Scientist: The target is the molybdopterin-guanine dinucleotide biosynthesis adapter protein, and the binder is a nanobody, numbered sequentially along its chain rather than by an antibody scheme.

Target sequence: MAGKTMIPLLAFAAWSGTGKTTLLKKLIPALCARGIRPGLIKHTHHDMDVDKPGKDSYELRKAGAAQTIVASQQRWALMTETPDEEELDLQFLASRMDTSKLDLILVEGFKHEEIAKIVLFRDGAGHRPEELVIDRHVIAVASDVPLNLDVALLDINDVEGLADFVVEWMQKQNG

Starting nanobody: EVQLVESGGGVVQPGGSLRLSCVASRITVSETGMAWYRQTPGNQRDWLATILSDGTINYADSVKGRFTVSRDNAKNTVYLQMNSLRPEDTALYYCRDIIYQYWGQGTLVTVSS

A model of the two together, with the target as the first chain:
């Protein structure tokens, strides 16, 4: 058993137009204000580039470097080329993070992973409540309207309440 | 059924103090964490302060230094001590548990001459 030494992963799942990124931009500072050091794993669509054409790092990477580190005093990034990978491995990506510096890893964009998740819902974003899938990994739904659910119902517009919920959930994972 | 019951609201002059209580039934305040909110007419509820299950306390900037949260586990109660009250503190005050998201009915605080 992995035990309490594993850093918790928490996914956020939402249909397009629900405002997932906007919420995370507010939630991350709220978690930081509570003394939590969050990490982030975000899945993006095909053809992601993390540097710009014309820079030496971009040009040398395109020339065939399998891994590239770009570093400054403020930050660094490791880029690993994965042209042969058919599917991203969330566990592998999480293992690349320095868990001694993190308390929680937020996950965006890994729809089918079997990790704890909060599902976001906004009435009027193009979907009905009946379309929500509440599986065993869903620990809460954050919604702008009342819903009758077997899991915790959070207010998607109450960022402080979401942050409190996440911190309490994290503490239960460590116990 | 879970109940959260706020009390201690009333009318107080500016600069005065009030102590609010939130008594919980059928949930344990030391196991869930508790928060205080307030609401003025026509507005959403504003978060004020949280006491987490491990005892960690966080405050909104607007009340930091004036409001204090405490907890009495033997009475299954959380408190909000409000000092140096101002007219803008006039509101309906609610407690809420963090994990299960139950709300109390609220207690009214009016700060006026």
């Amino acid at each position: 058993m992995a035990g309490k030494t594993m850093i918790p992963l928490l996914a956020f799942a939402a249909w397009s137009g629900t405002g997932k990124t906007t919420l995370l931009k507010k939630l991350i500072p709220a978690l930081c204000a509570r003394g939590i050091r969050p990490g982030l794993i975000k899945h993006t669509h095909h053809d992601m580039d993390v540097d710009k054409p014309g820079k030496d790092s971009y040009e040398l990477r395109k020339a065939g470097a399998a891994q590239t580190i770009v570093a400054s005093q403020q930050r660094w990034a490791l880029m690993t080329e994965t042209p042969d990978e058919e599917e991203l491995d969330l566990q592998f990506l999480a293992s690349r993070m320095d868990t001694s510096k993190l308390d929680l890893i937020l996950v965006e964009g890994f729809k089918h992973e079997e990790i704890a998740k909060i599902v976001l819902f906004r009435d009027g974003a193009g979907h009905r409540p009946e379309e929500l899938v509440i599986d065993r990994h869903v620990i809460a739904v954050a919604s702008d309207v009342p819903l009758n659910l077997d899991v915790a119902l959070l207010d998607i517009n109450d960022v402080e309440g979401l942050a409190d919920f996440v911190v309490e959930w994290m503490q239960k994972q460590n116990g | 059924e879970v109940q959260l019951v706020e009390s201690g609201g009333g009318v107080v002059q500016p600069g005065g103090s009030l102590r609010l209580s939130c008594v919980a039934s059928r949930i344990t305040v030391s196991e869930t964490g508790m928060a205080w909110y307030r609401q003025t007419p026509g507005n959403q509820r504003d978060w004020l302060a949280t006491i987490l299950s491990d005892g960690t306390i966080n405050y909104a900037d607007s009340v930091k230094g004036r409001f204090t949260v405490s907890r009495d586990n033997a009475k299954n109660t959380v408190y909000l001590q409000m000092n140096s009250l101002r007219p803008e503190d006039t509101a309906l005050y609610y407690c809420r548990d963090i994990i299960y998201q139950y709300w109390g009915q609220g207690t009214l605080v009016t700060v006026s001459s």

Where is the site?

Colleague: It centres on an acidic target helix bearing E160, D164, F165, V167, E168, Q171 and K172. Nearby lie R34 on another helix, L154 on a strand and D158 in a loop. The nanobody meets this surface with its binding loops, the CDRs, and some framework residues. All structures here come from models, and every effect on binding is predicted from those interfaces rather than measured. Each mutant is compared with the incumbent, the best design so far.

Scientist: What does I to R at position 98, in the nanobody's CDR3, do?

Colleague: Predicted affinity decreases sharply. I98 rests against the target's D164, F165 and E168, whereas the mutant has no reliable docked structure. Arginine might seem suited to those acids, but the spot probably needs a compact, nonpolar side chain.

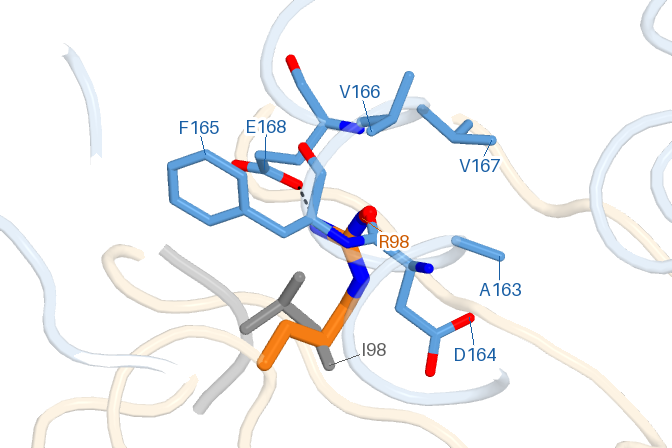
I98R beside target D164, F165 and E168, with the old side chain gray, the new one orange and target residues blue. These views use one predicted model apiece and draw its polar contacts as dashes; the description keeps to bonds found in a majority of the models.

Scientist: And L to D at position 52, in CDR2?

Colleague: That is predicted to be strongly deleterious. The binder's L52 lies against target V167 and E168, and with aspartate no convincing complex emerges. The substitution likely sacrifices hydrophobic packing while bringing a negative charge up to an acidic helix.

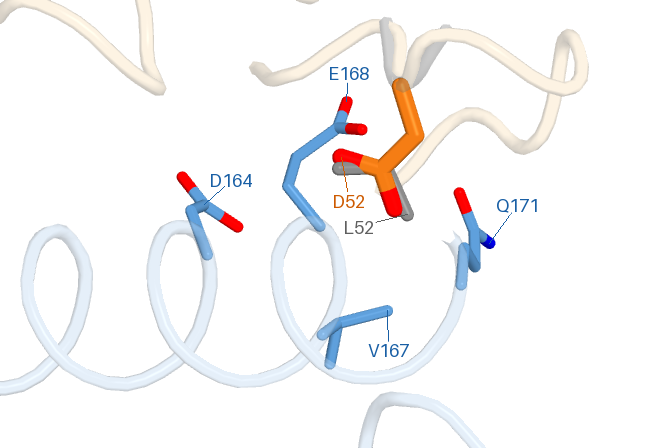
L52D laid onto the earlier design's pose, with target D164, V167, E168 and Q171.

Scientist: How about I to Y at position 99, in CDR3?

Colleague: Predicted affinity falls steeply. The binder's I99 leans on target E168, but the tyrosine mutant cannot be placed with confidence. Its ring may be too large for the space beside the helix.

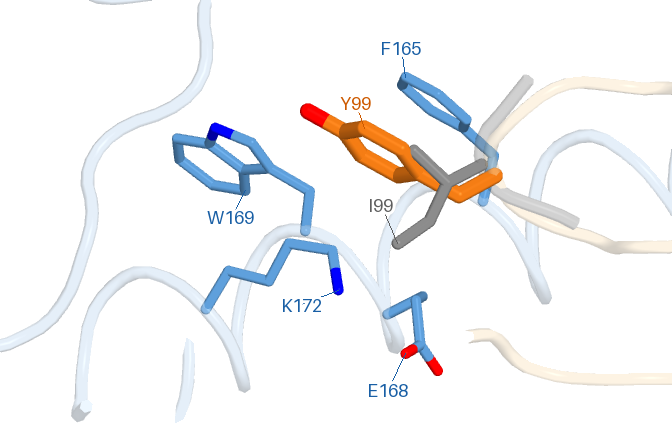
I99Y near target F165, E168, W169 and K172.

Scientist: What happens with D to V at position 54, in CDR2?

Colleague: Predicted affinity increases, and this mutant becomes the incumbent. Aspartate both hydrogen-bonds to and touches target Q171, while valine keeps only the packing. The binder's S53 also loses its hydrogen bond to Q171, but L52 gains contact there. In the framework, Y37 leaves target D158 to hydrogen-bond with the backbone of G161, and W47 reaches target R34. Removing a negative charge near an acidic surface may outweigh the lost bonds, though the scattered shifts make the cause uncertain.

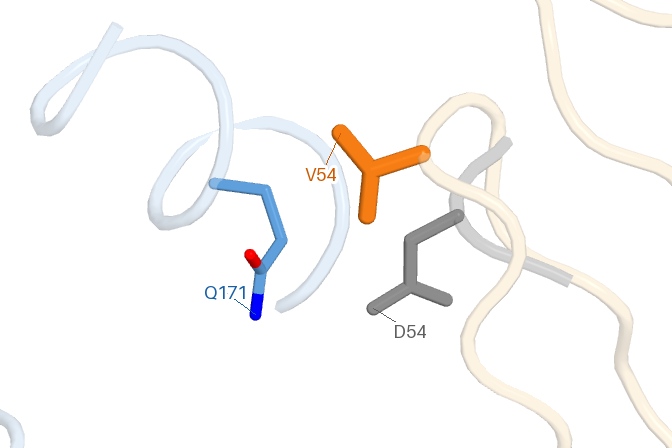
D54V next to target Q171.

Scientist: With V54 in place, what about T to V at position 32, in CDR1?

Colleague: It is predicted to be neutral and is not kept. Either side chain only grazes target E168, so trading a hydroxyl for a methyl probably matters little. The binder's I99 picks up contact with target F165, to no evident benefit.

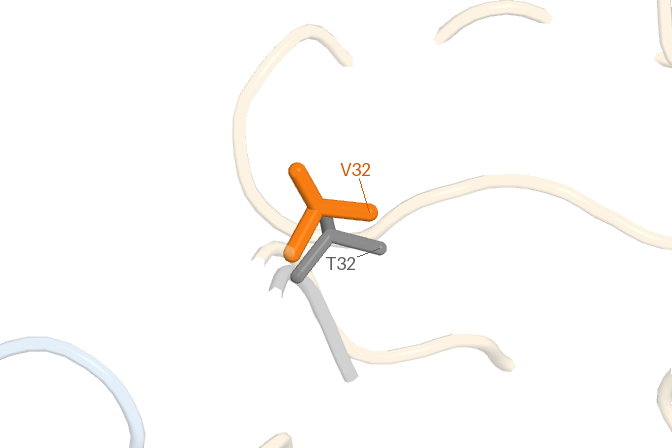
T32V, with no target residue close enough to be drawn.

Scientist: And N to L at position 58, in CDR2?

Colleague: This substitution is predicted to be beneficial, so L58 joins V54 in the incumbent. Asparagine touches target R34 and hydrogen-bonds to its backbone. Leucine gives up the bond but stays against R34, and the binder's Q101 gains contact with target G161. Arginine has a hydrocarbon stem beneath its charged tip, which plausibly makes a good partner for leucine.

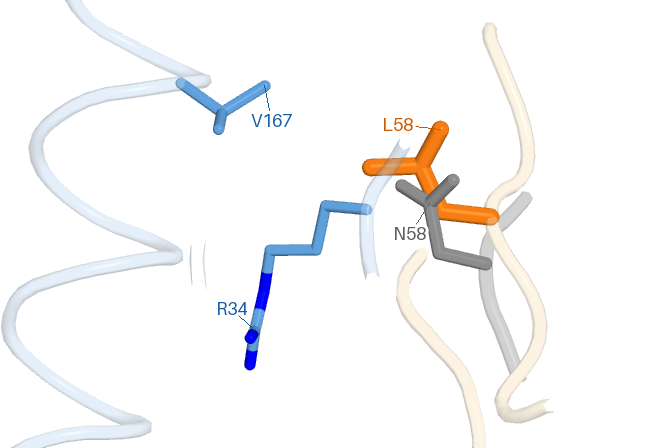
N58L with target R34 and V167.

Scientist: What does R to S at position 96, in CDR3, do?

Colleague: Predicted affinity decreases, so the arginine stays. The binder's R96 forms a salt bridge with target D158, whereas serine, short and uncharged, makes no lasting contact. Losing that charge pair is the likely cost, and new packing between binder I98 and target F165 does not make up for it.

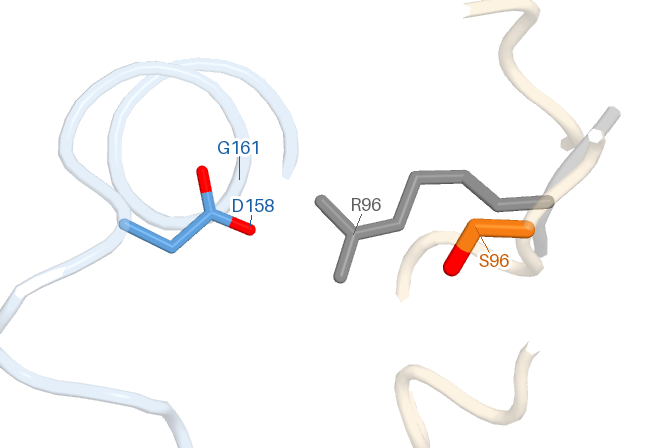
R96S near target D158 and G161.

Scientist: What if the substitution is I to Y at position 98?

Colleague: The prediction is strongly deleterious. The incumbent's I98 sits against target D164 and E168, and tyrosine leaves no dependable binding geometry. Arginine and tyrosine differ chemically, but both are larger than isoleucine and carry polar ends, suggesting a snug spot that tolerates bulk or polarity poorly.

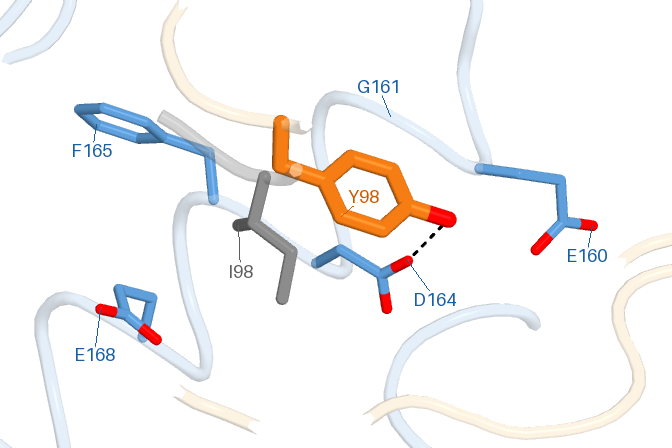
I98Y among target E160, G161, D164, F165 and E168.

Scientist: How does L to R at position 58 fare?

Colleague: It lowers predicted affinity, and leucine is retained. The new arginine still touches target R34, but that puts two positive charges close together. The binder's W47 loses contact with R34 and its L52 with target Q171, while Y37 moves from target E160 to a hydrogen bond with D158. Repulsion may be nudging the nanobody aside, which fits leucine doing better here than either asparagine or arginine.

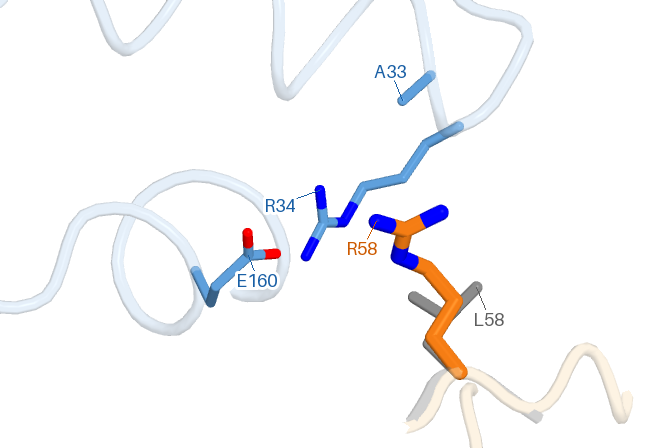
L58R with the old binder laid onto the new pose, beside target A33, R34 and E160.

Scientist: What about T to V at position 32, now that L58 is present?

Colleague: Predicted affinity is again essentially unchanged, and the incumbent stands. Both residues merely brush target E168, and contact between binder I99 and target F165 appears as before. Position 32 seems too peripheral for this swap to count in either background.

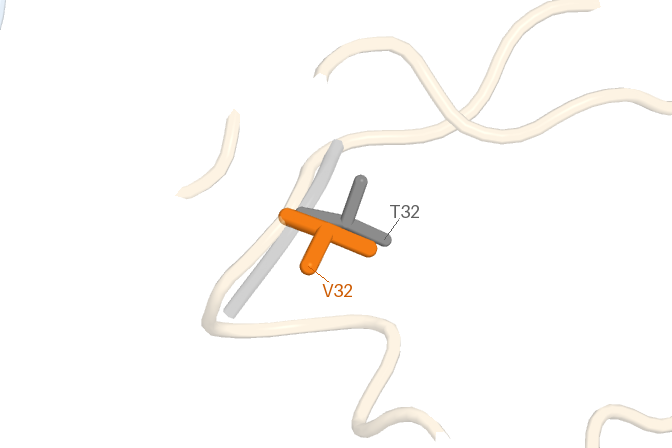
T32V in the L58 background, with no target residue near enough to be shown.

Scientist: And G to Y at position 33, also in CDR1?

Colleague: A large drop in affinity is predicted. The binder's G33 makes only glancing contact with target E168, yet the mutant has no trustworthy docked arrangement. Glycine may be what lets the helix approach so closely, or it may support a loop shape that tyrosine disturbs. A residue with little contact is not necessarily free to change.

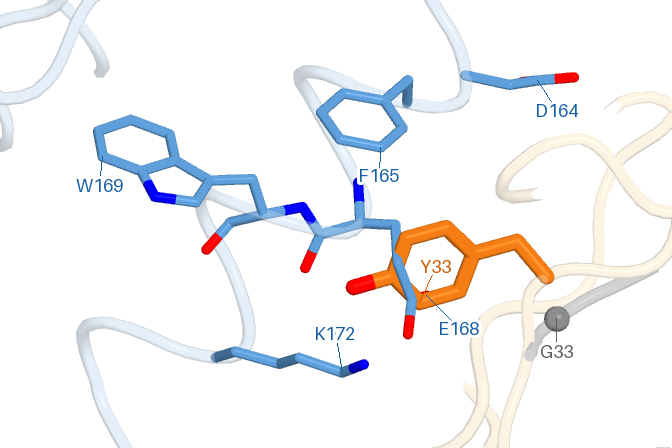
G33Y laid onto the earlier design's pose, with target D164, F165, E168, W169 and K172.

Scientist: What comes of T to R at position 50, in CDR2?

Colleague: It is predicted to be severely deleterious. The binder's T50 nestles against target D164 and hydrogen-bonds to it, while arginine yields no well-defined complex. A salt bridge is conceivable, but it needs the right distance, and arginine is probably far too long for a gap that threonine already spans.

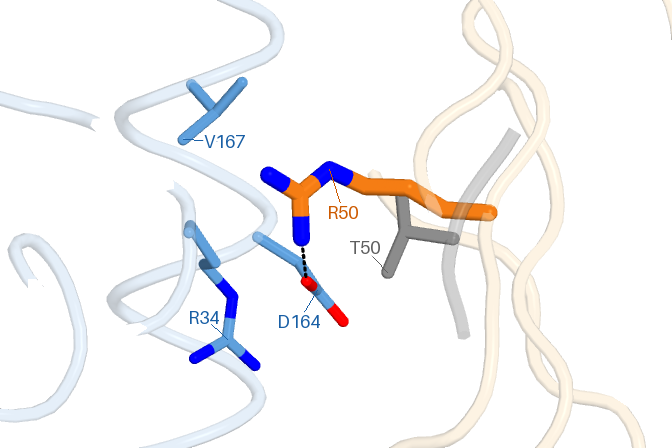
T50R with target R34, D164 and V167.

Scientist: How about E to Q at position 31, in CDR1?

Colleague: The predicted effect is neutral, so glutamate remains. In the incumbent, E31 only skims target E168 and K172, and glutamine does the same. With such slight contact, and both an acid and a base nearby, removing the charge may make little net difference.

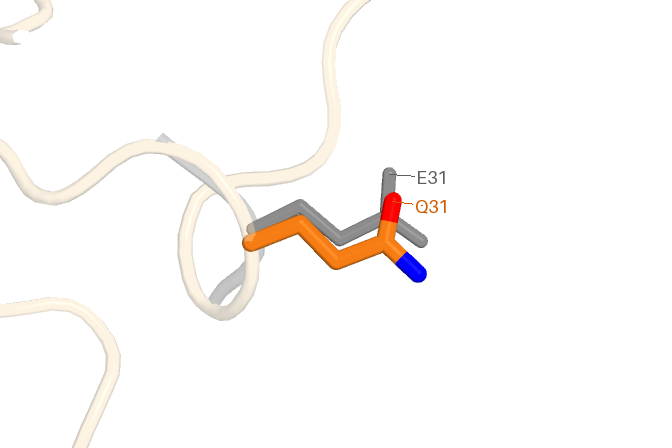
E31Q, with no target residue within drawing range.

Scientist: And A to I at position 35, at the end of CDR1?

Colleague: Predicted affinity decreases greatly. Alanine scarcely reaches target D164, whereas isoleucine presses against it. The binder's I98 also gains contact with target F165, and its Q101 loses target G161. These changes alone don't explain so large a loss. Possibly the bigger nonpolar group crowds D164 and shields its charge from water.

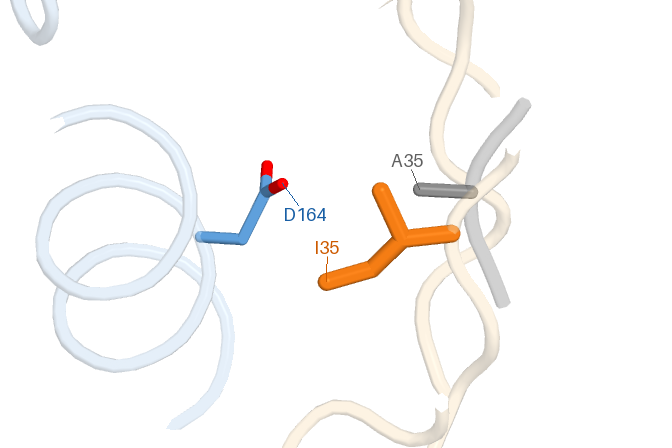
A35I next to target D164.

Scientist: What does I to T at position 99 do?

Colleague: It comes out neutral in the predictions and is not adopted. In the incumbent, I99 has only faint contacts with target A152, L154, F165, E168 and K172. Threonine keeps those with A152 and F165. Together with the tyrosine result, this suggests that the position accepts a smaller side chain much more readily than a larger one.

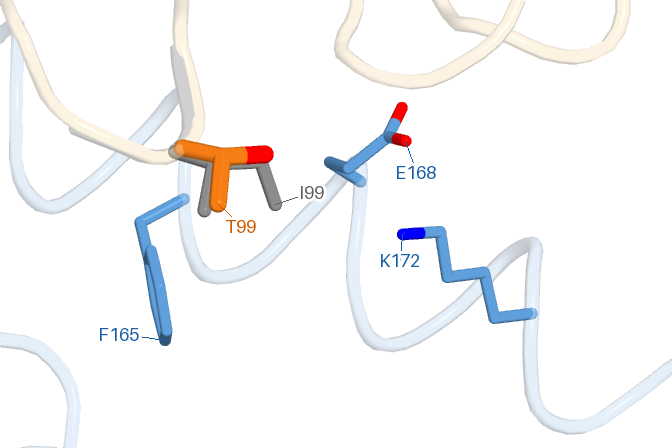
I99T near target F165, E168 and K172.

Scientist: How does Y to L at position 59, in CDR2, compare?

Colleague: Predicted affinity stays about level, leaving the incumbent in place. Tyrosine and leucine both hardly meet target A33, so the ring seems to contribute little to the interface. Binder I99 gains contact with target F165, again without a clear effect.

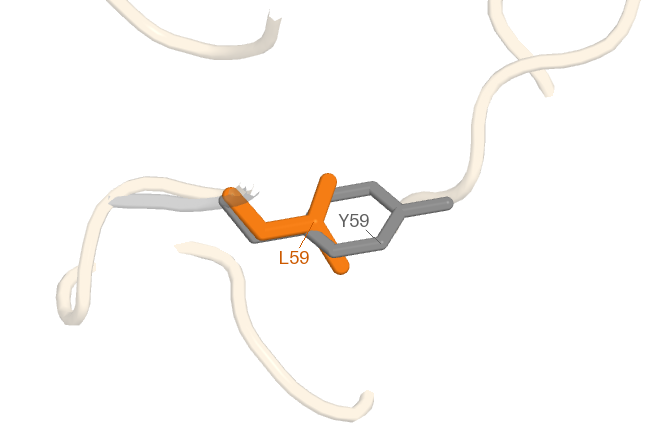
Y59L, with no target residue close enough to appear.

Scientist: And T to V at position 56, in the same loop?

Colleague: That is predicted to be neutral, so threonine stays. Both residues sit at the fringe of target Q171. Unlike the valine at binder position 54, this one neither removes a charge nor packs firmly, which may be why it brings no gain.

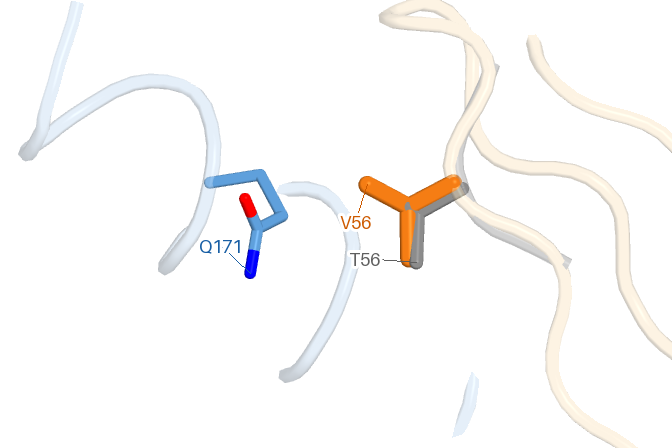
T56V beside target Q171.

Scientist: What about T to S at position 32?

Colleague: No appreciable change in affinity is predicted, and it is not carried forward. Serine, like threonine, only grazes target E168, and binder I99 again gains contact with target F165. Valine drops the hydroxyl and serine drops the methyl, so neither group appears essential.

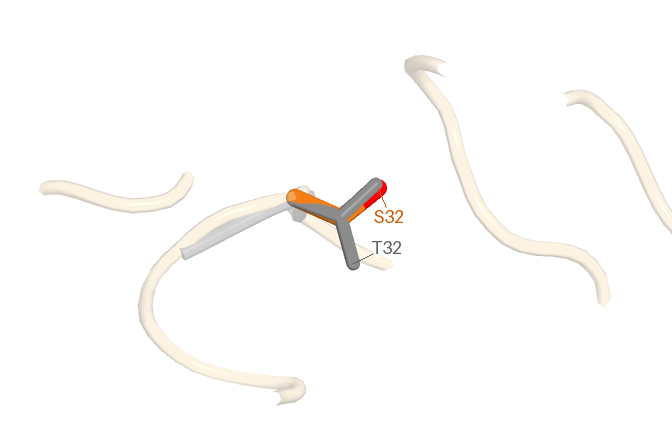
T32S, with no target residue near enough to be drawn.

Scientist: Which design is best overall?

Colleague: The one with D to V at position 54 and N to L at position 58. Its predicted affinity is far higher than that of the starting nanobody, and its interface is modelled with confidence.

Final nanobody: EVQLVESGGGVVQPGGSLRLSCVASRITVSETGMAWYRQTPGNQRDWLATILSVGTILYADSVKGRFTVSRDNAKNTVYLQMNSLRPEDTALYYCRDIIYQYWGQGTLVTVSS

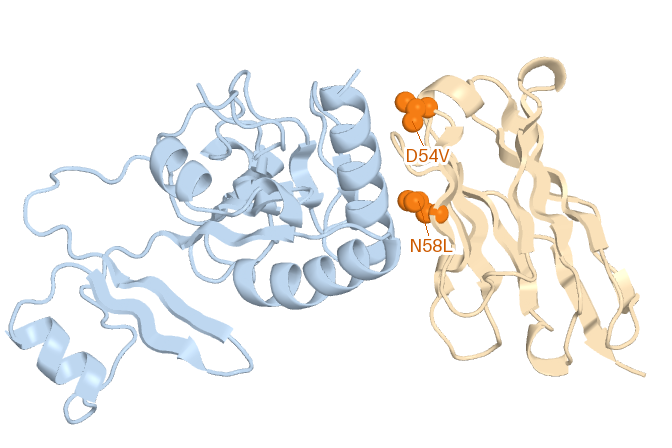
The whole final complex, with the target pale blue, the binder pale orange and the side chains that differ from the start as orange spheres.

Scientist: So what does this target want from a binder?

Colleague: The predictions favor close packing along its acidic helix, with a few well-placed polar contacts. At the centre, that means medium-sized aliphatic residues: binder L52 against target V167, E168 and Q171, and binder I98 against target D164 and E168. They also favor nonpolar side chains at binder position 54, on target Q171, and position 58, on target R34, even at the price of hydrogen bonds.

The favored polar contacts are a short hydrogen-bonding residue at binder position 50 for target D164 and an arginine at position 96 for target D158. The binder's S53 hydrogen-bonds to target E168, Y37 and W47 lie on target E160, and Q101 meets target L154 and G161, though no substitution tests those residues.

The predictions argue against extra bulk at binder positions 33, 35, 50, 98 and 99, negative charge at 52 or 54, and positive charge facing target R34. Positions 31, 32, 56 and 59 tolerate the changes tried but gain nothing. Despite the target's acidity, arginine is favored only where it appears to have both room and an acid within reach.